# Designing a minibinder against a small secreted protein from Clonostachys

A tryptophan lay among the strands and loops of the binding site on the target, a small secreted protein from Clonostachys. The starting design, a helical minibinder of 63 residues, approached it with its second and third helices. All structures and effects on binding described here came from computational prediction, not from laboratory measurement.

Target sequence: MQFSVAAILTTLLAGTALATPTPMEAESTEVKSMSSSATWTIRHLRRECDHNDSCCTWYFAVDDGRSQWCDCEFRTYSTHDTPASRAQGKEQWCGPYVITSGWSGQFGEGNGFTTFSVVDKGRREIAWPAYKDEQVWGGHVVRPDQCYPVQWLP

Starting binder sequence: METFAEAVRRRMREVREAGASEEEVRRAGREALDEAGVRALKEGMTLQEILEKRSEVLPEILR

Computed backbone of the complex, before any changes:
Amino acid sequence: MQFSVAAILTTLLAGTALATPTPMEAESTEVKSMSSSATWTIRHLRRECDHNDSCCTWYFAVDDGRSQWCDCEFRTYSTHDTPASRAQGKEQWCGPYVITSGWSGQFGEGNGFTTFSVVDKGRREIAWPAYKDEQVWGGHVVRPDQCYPVQWLP
Amino acid sequence: METFAEAVRRRMREVREAGASEEEVRRAGREALDEAGVRALKEGMTLQEILEKRSEVLPEILR
Repeated sequence: MQFSVAAILTTLLAGTALATPTPMEAESTEVKSMSSSATWTIRHLRRECDHNDSCCTWYFAVDDGRSQWCDCEFRTYSTHDTPASRAQGKEQWCGPYVITSGWSGQFGEGNGFTTFSVVDKGRREIAWPAYKDEQVWGGHVVRPDQCYPVQWLP
Repeated sequence: METFAEAVRRRMREVREAGASEEEVRRAGREALDEAGVRALKEGMTLQEILEKRSEVLPEILR
């Protein structure tokens, strides 16, 4: 009886470093542009509010998976009715990005959170970061860094 | 017009019924919410309004 079973290749051994990229890699370059959704990572995010809560500054970098991170300082300001830590953040530029924020306390005291829109208008891309108040309390850096899927804006 | 909540719940239900883990269901819910935001932006809703609508749904994704 002859079972030519399963010389199952462990070709998975990293393609044995074949020097030449095959035509498959050129084809997969096209497929790769369509395959997994891009993500942006928000690096080293922290929020510092002044002690009377009249201005909060959000410090972070946007890492789009390319070379240089884009450092941002995004500010919210109090109004007569709302401290800065609970205020909307009006549209602000950070390098190629336009950033907006809002705060919600609708789920009760201690359950507040901030949501952002981060838009790269030139690439027509958007991501929607969000952070709970408890993550940013006391100016602590959020760890680990949070990453977000990127949506294309048609 | 489908609300943000309706879009999220429909997507989460579909993914759950297909046998996905609860972690995958929550991820799918967040993706549906992001897609709803993009549609709303395209239809002329302001980013501030969209952030408010997202806030109404975001904690629900965690349940």

Each candidate carried one mutation in the binder and was compared with the best design so far, from which it was made.

## The surface around target Trp128 and Phe113

The first candidate carried L51F in helix 3, where binder Leu51 rested against target Thr100, Ser101, Thr115, Phe116 and the tryptophan, Trp128. Built from the starting design, it was predicted to be the weaker binder. The ring kept those neighbours and added target Gly102 and Ser117, while binder Leu41 reached Trp128. However, binder Gln48 lost its contact with target Thr100 and its hydrogen bond to the backbone of Gly89, suggesting that the extra bulk disturbed nearby interactions.

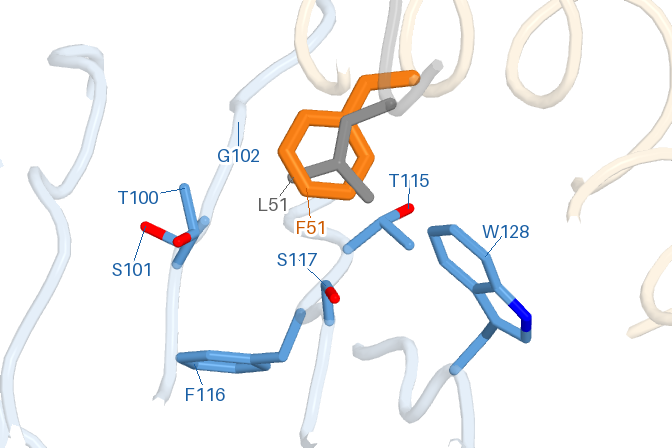
L51F near target Thr100, Phe116 and Trp128, with the old side chain in gray, the new one in orange and target residues in blue. Here and below, any dashes link polar atoms that lie close in one sampled model; the text goes by what most predictions agree on, which may be fewer bonds.

L51G removed the same leucine side chain from its place between the target strands and Trp128. In the prediction, this seemed to hurt binding badly. The binder could no longer be placed reliably on the target. Glycine probably left a hole in the interface and may also have loosened the helix.

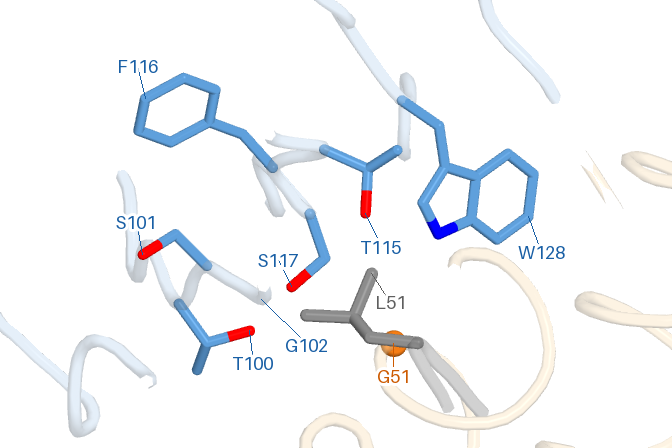
L51G with target Thr100, Ser101, Thr115, Phe116 and Trp128.

In helix 2, D34L replaced an aspartate that lay against target Trp128 and Gln151. The candidate was modelled as a far worse binder than the starting design. No dependable arrangement of the complex emerged, so the cause was uncertain, although the position may have needed a polar group that leucine lacked.

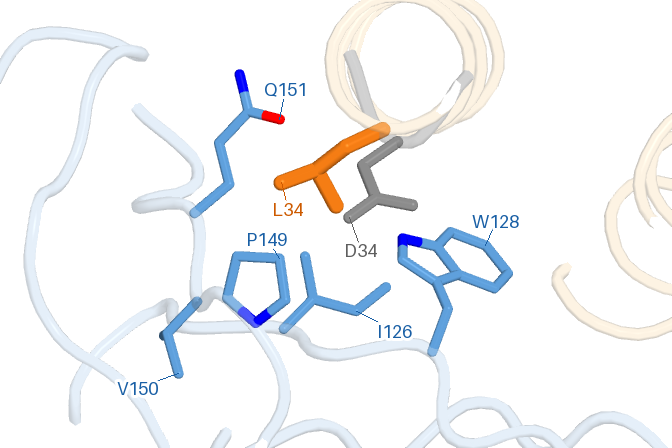
D34L beside target Ile126, Trp128, Pro149 and Gln151.

Binder Arg54, in helix 3, also leaned on target Trp128, and R54V exchanged it for a short, branched side chain. Incorporating this mutation was predicted to reduce affinity sharply. The binder's position became uncertain. Valine plausibly could not reproduce the way arginine's long chain and flat, charged tip can cover an aromatic ring.

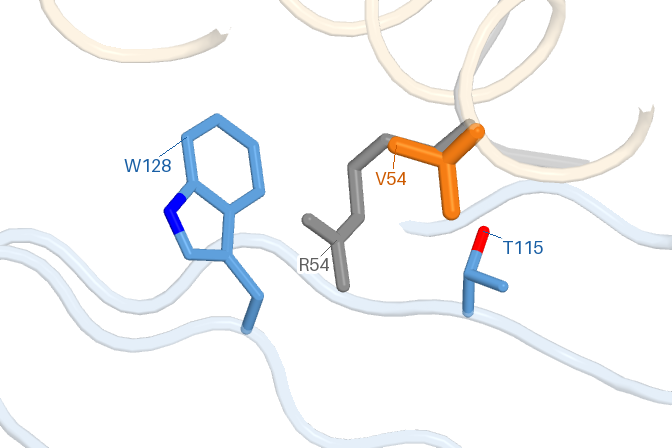
R54V laid onto the earlier design's pose, with target Thr115 and Trp128.

L51A left only a methyl group where the binder's leucine had met target Thr100, Ser101, Thr115, Phe116 and Trp128. With this mutation, the design was expected to bind much less strongly. As with glycine, no reliable complex was found. Because alanine suits helices well, lost packing was a likelier common explanation than helix flexibility alone.

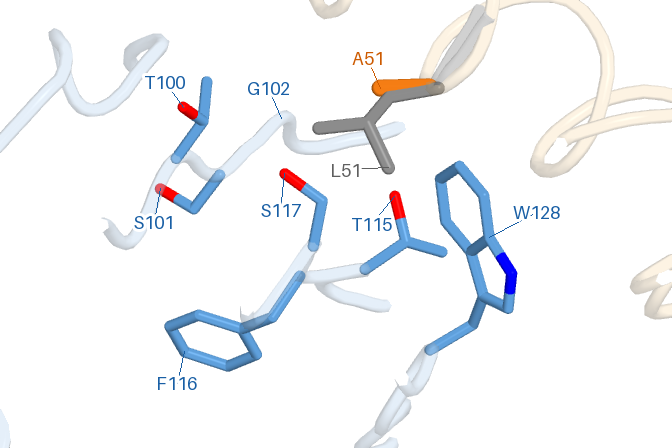
L51A superimposed on the earlier design's pose, among target Thr100, Thr115, Phe116 and Trp128.

Late in helix 3, P59Y replaced a proline that sat against target Phe107 and Phe113. Introducing tyrosine brought a steep decline in computed binding. The candidate had no well-defined placement. An aromatic patch can welcome another ring, but this spot may have required proline's compact shape or its effect on the backbone.

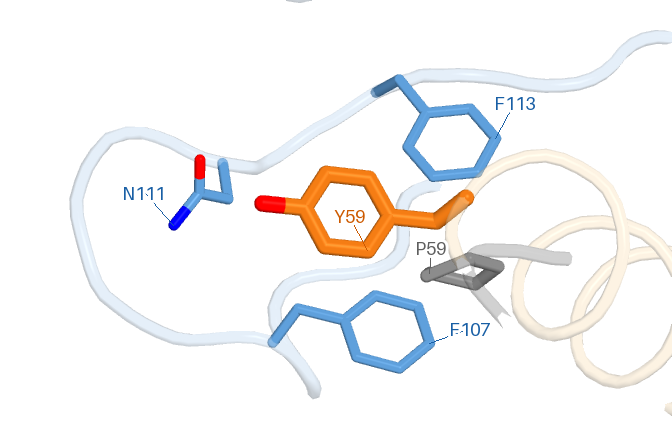
P59Y with target Phe107, Asn111 and Phe113.

D34V put valine in place of the binder aspartate next to target Trp128 and Gln151. Made from the starting design, which was still the best so far, it was by far the weaker binder in the prediction. Its contacts could not be established. Leucine and valine differ in size and branching, so their shared lack of polarity was a plausible cause.

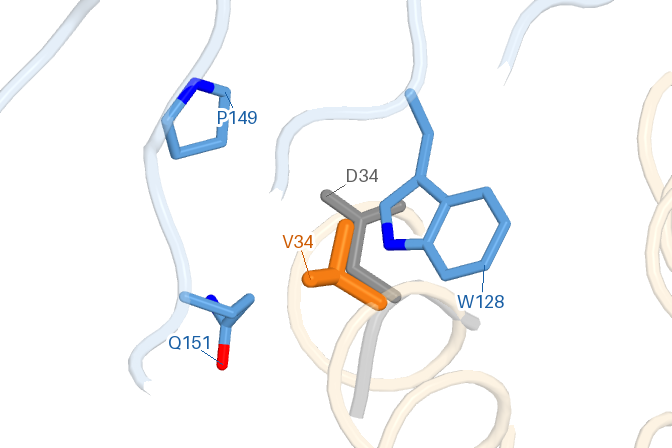
D34V laid onto the earlier design's pose, beside target Trp128, Pro149 and Gln151.

## Helix 3 along the target strands

L47Q placed an amide where binder Leu47 had contacted target Thr100 and Trp128. This seemed to help predicted binding, and the candidate became the best design so far. Gln47 stayed against Thr100 and formed a hydrogen bond to target Ser117, while binder Leu51 traded its contact with Trp128 for one with Ser117. The gain probably came from giving the serine a polar partner, a role that leucine's side chain could not fill.

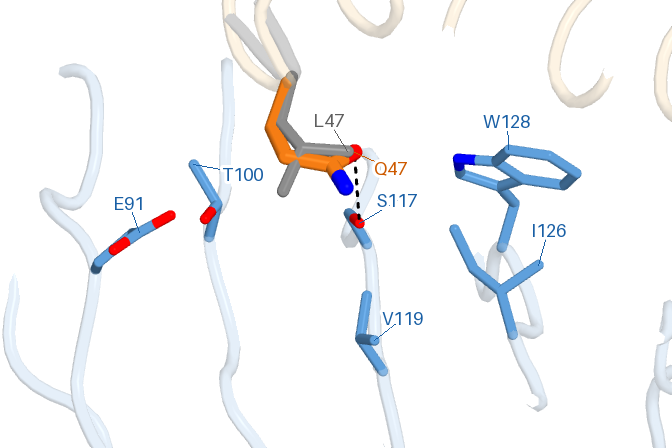
L47Q with target Thr100, Ser117, Ile126 and Trp128.

With Gln47 carried forward, E56G removed a helix 3 glutamate that only grazed target Gln106 and Phe107. The candidate was computed to be a much worse binder than the best design so far. Gly56 still brushed Gln106, and the small change in contacts did not explain the result. Glycine may have destabilized the helix.

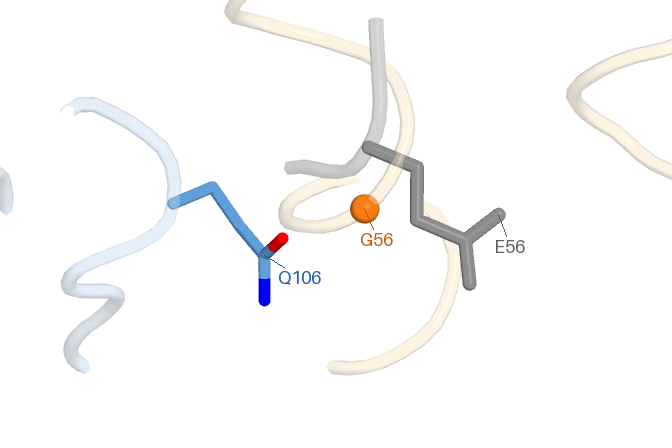
E56G next to target Gln106.

L51F was then made in the Gln47 design, where the leucine touched target Thr100, Ser101, Thr115, Phe116 and Ser117. Incorporating it reduced predicted affinity. The ring added target Gly102 and Trp128, but the binder shifted: its Gln47 left target Thr100, and its Ser55 and Pro59 left target Phe113. In both backgrounds, the larger residue apparently gained local contacts at the expense of others along the helix.

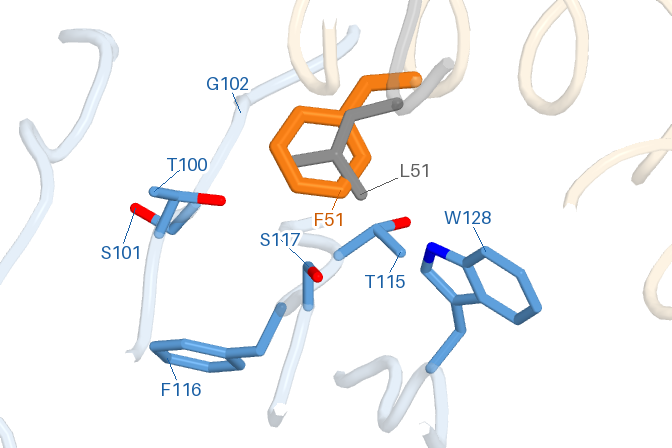
L51F with target Gly102, Thr115, Phe116, Ser117 and Trp128.

Q47P replaced the binder glutamine that lay on target Thr100 and hydrogen-bonded to Ser117. So mutated, the design was expected to bind far less strongly. No trustworthy binding geometry remained. Proline could not supply the side-chain hydrogen bond, and its ring may also have distorted this part of helix 3.

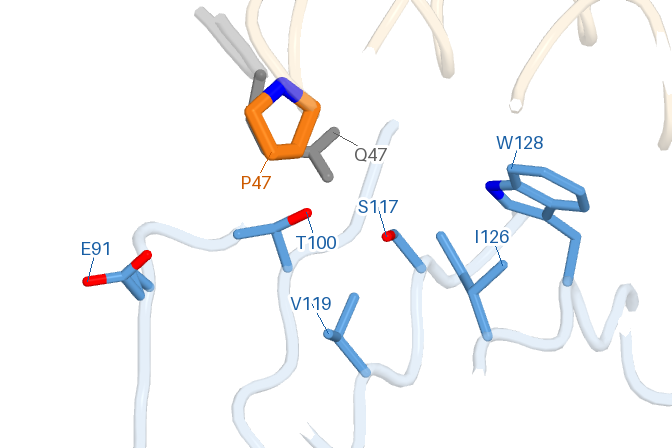
Q47P near target Thr100, Ser117, Val119 and Trp128.

R54K kept the positive charge of the binder arginine resting on target Trp128. What followed was a large decline in modelled binding. The complex could not be predicted with confidence. Since neither lysine nor valine could stand in, the position probably depended on arginine's flat guanidinium group or its reach, beyond charge alone.

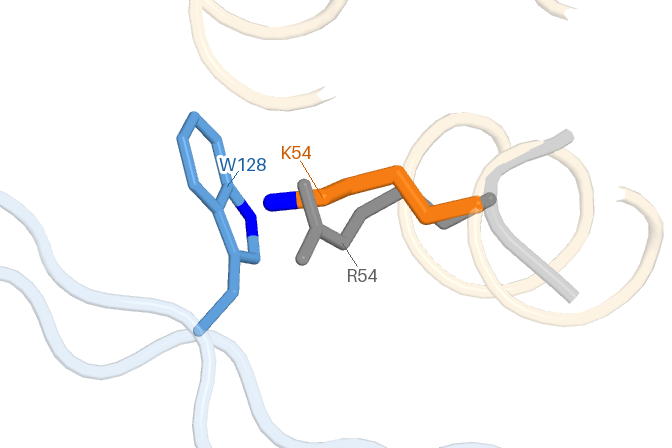
R54K superimposed on the earlier design's pose, beside target Trp128.

## The flanks at target Leu153 and Phe113

In helix 2, K42L replaced a lysine that touched Pro154, the target's last residue. Built from the Gln47 design, this candidate was predicted to be much the weaker binder. Leu42 contacted both Leu153 and Pro154, and the binder moved. Its Gln47 gained a hydrogen bond to target Thr100 and its Leu51 regained Trp128, but its Gln48 lost the hydrogen bond to target Gln88. That loss, or the removal of a positive charge near the target's C terminus, may have outweighed the additions.

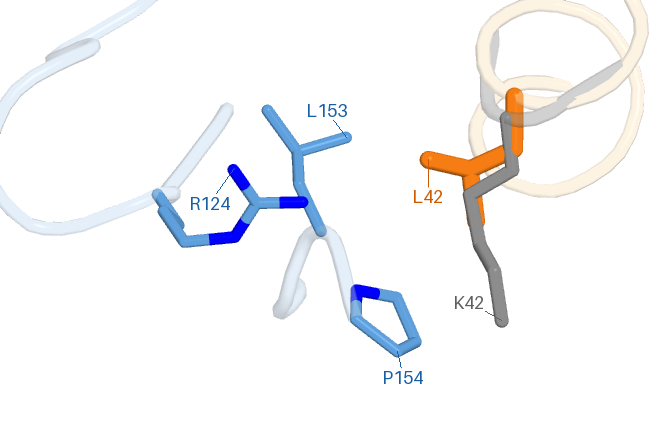
K42L with the old binder laid onto the new pose, near target Arg124, Leu153 and Pro154.

S55A took the hydroxyl from a helix 3 serine lying against target Phe113. The mutation appeared to hurt computed binding severely. Ala55 still touched Phe113, so the contacts offered no explanation. The hydroxyl may have had a polar role that was not evident from the packing.

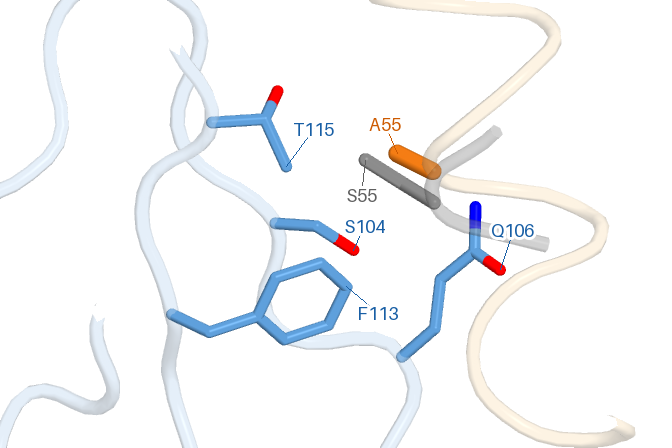
S55A with target Ser104, Gln106, Phe113 and Thr115.

L41E introduced a negative charge into helix 2, where binder Leu41 now only skimmed target Ile126, Trp128 and Leu153. The candidate was modelled as a better binder than the best design so far and took its place. Glu41 settled against Leu153, and as the binder shifted, its Gln47 gave up packing with target Thr100 and gained a hydrogen bond to Trp128. The leucine had probably contributed little, and the benefit may have come indirectly through this repositioning.

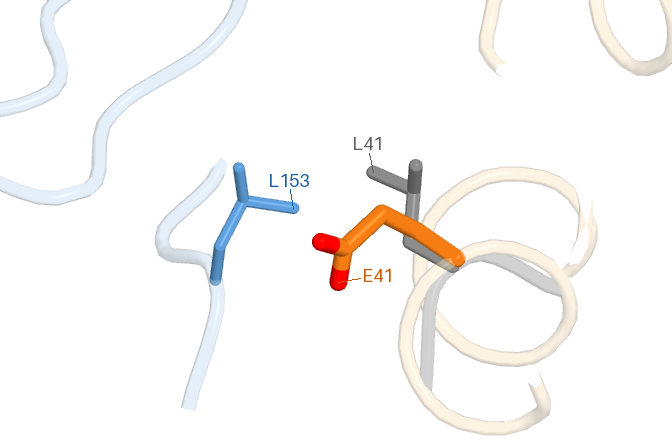
L41E with the old binder laid onto the new pose, beside target Leu153.

In the design carrying Glu41 and Gln47, L62F enlarged a leucine in the binder's terminal loop that had made only glancing contact with target Lys132. Incorporating it boosted predicted affinity, and the mutation was kept. The binder adjusted its position, with Phe62 packed against target Phe113 and Lys132. The ring likely suited a surface formed by another aromatic residue and the hydrocarbon part of a lysine.

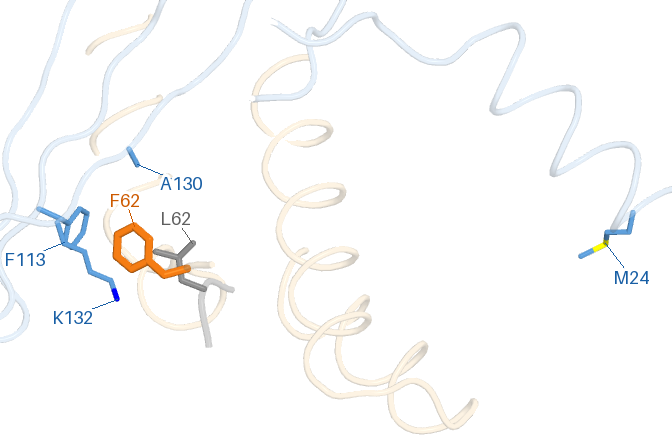
L62F with target Met24, Phe113, Ala130 and Lys132.

## Where helices 2 and 3 met target Trp128

I50G stripped away a helix 3 isoleucine side chain that rested on target Trp128. With this mutation added, the Phe62 design was expected to bind much less strongly. Gly50 made no consistent contact with the target, and the binder shifted. Binder Val38 lost Trp128, while binder Gln47 lost both its contact with Ile126 and its hydrogen bond to Trp128. The isoleucine thus seemed to support a wider set of interactions around the tryptophan, although glycine may also have weakened the helix.

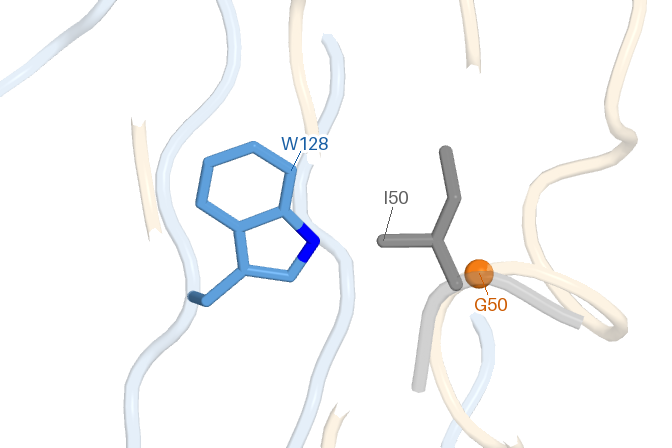
I50G beside target Trp128.

D34V was also made in the Phe62 design, whose aspartate still adjoined target Trp128 and Gln151. Introducing valine gave a large drop in predicted binding. Once again the binder could not be positioned reliably, suggesting that the mutations gained elsewhere had not relaxed the requirement at this site.

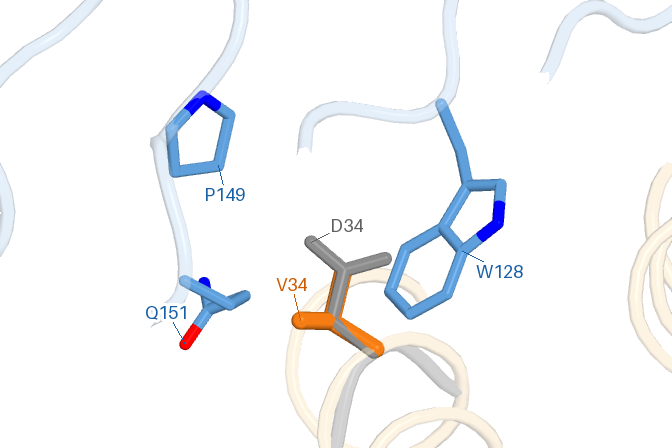
D34V overlaid on the earlier design's pose, with target Trp128, Pro149 and Gln151.

D34N swapped that same aspartate, beside target Trp128 and Gln151, for a neutral residue of similar shape. Built from the best design so far, it was the weaker binder in the prediction. Asn34 kept both contacts, but the binder moved, its Leu51 gaining target Thr100 and its Gln47 losing Ile126. The penalty was milder than with leucine or valine, which suggested that shape and polarity did part of the job and negative charge added to it.

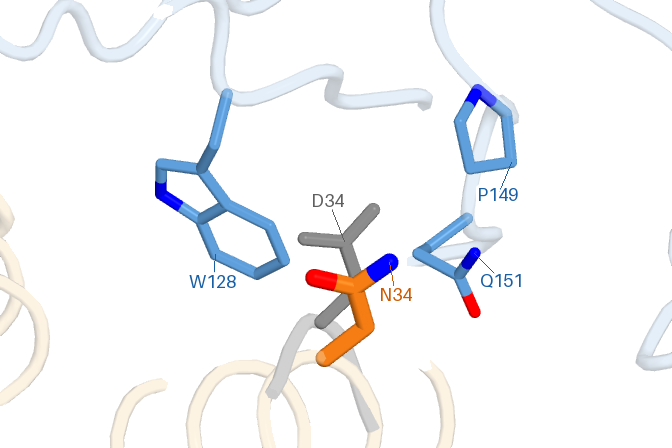
D34N with target Trp128, Pro149 and Gln151.

## The interface as a whole

The best design overall combined L47Q, L41E and L62F. It was predicted to bind far better than the starting design, and its interface was modelled with confidence.

Final binder sequence: METFAEAVRRRMREVREAGASEEEVRRAGREALDEAGVRAEKEGMTQQEILEKRSEVLPEIFR

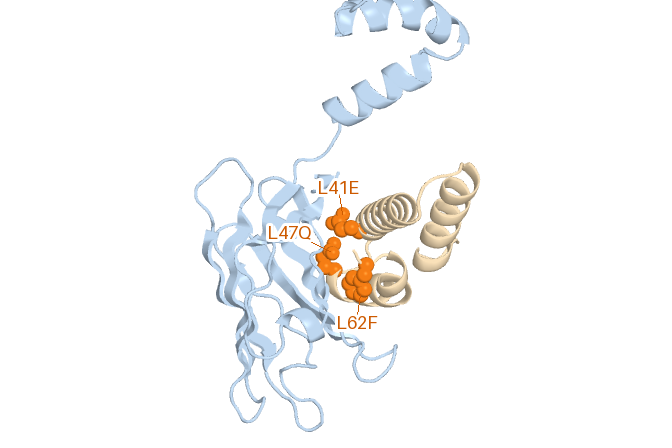
The whole final complex, with the target in pale blue, the binder in pale orange and the side chains changed by L41E, L47Q and L62F as orange spheres.

The predictions favored surrounding target Trp128 with mixed chemistry: hydrophobic packing from binder Val38 and Ile50, a short acidic residue at 34, and arginine at 54. Glutamine at binder position 47 tied this group to the target strands through hydrogen bonds to Ser117 and Trp128. Position 51 did best with leucine, as phenylalanine was apparently too bulky and alanine and glycine much too small. Binder Gln48 added a hydrogen bond to target Gln88, though neither it nor Val38 was mutated.

On one flank, the predictions favored binder Ser55, Pro59 and an aromatic residue at 62 around target Phe113. Binder Leu58 also touched that ring, and Arg63 reached target Tyr148 and the backbone of Cys147, but both went untested. On the other flank, near target Leu153 and Pro154, glutamate at binder position 41 and lysine at 42 were each preferred to leucine.

The changes to avoid, by these predictions, were glycine at binder positions 50, 51 and 56, proline at 47, tyrosine at 59 and hydrophobic replacements at 34. Even the conservative mutations R54K, S55A and D34N lowered expected affinity. The favored binder had closely fitting hydrophobic side chains and kept specific polar groups beside them.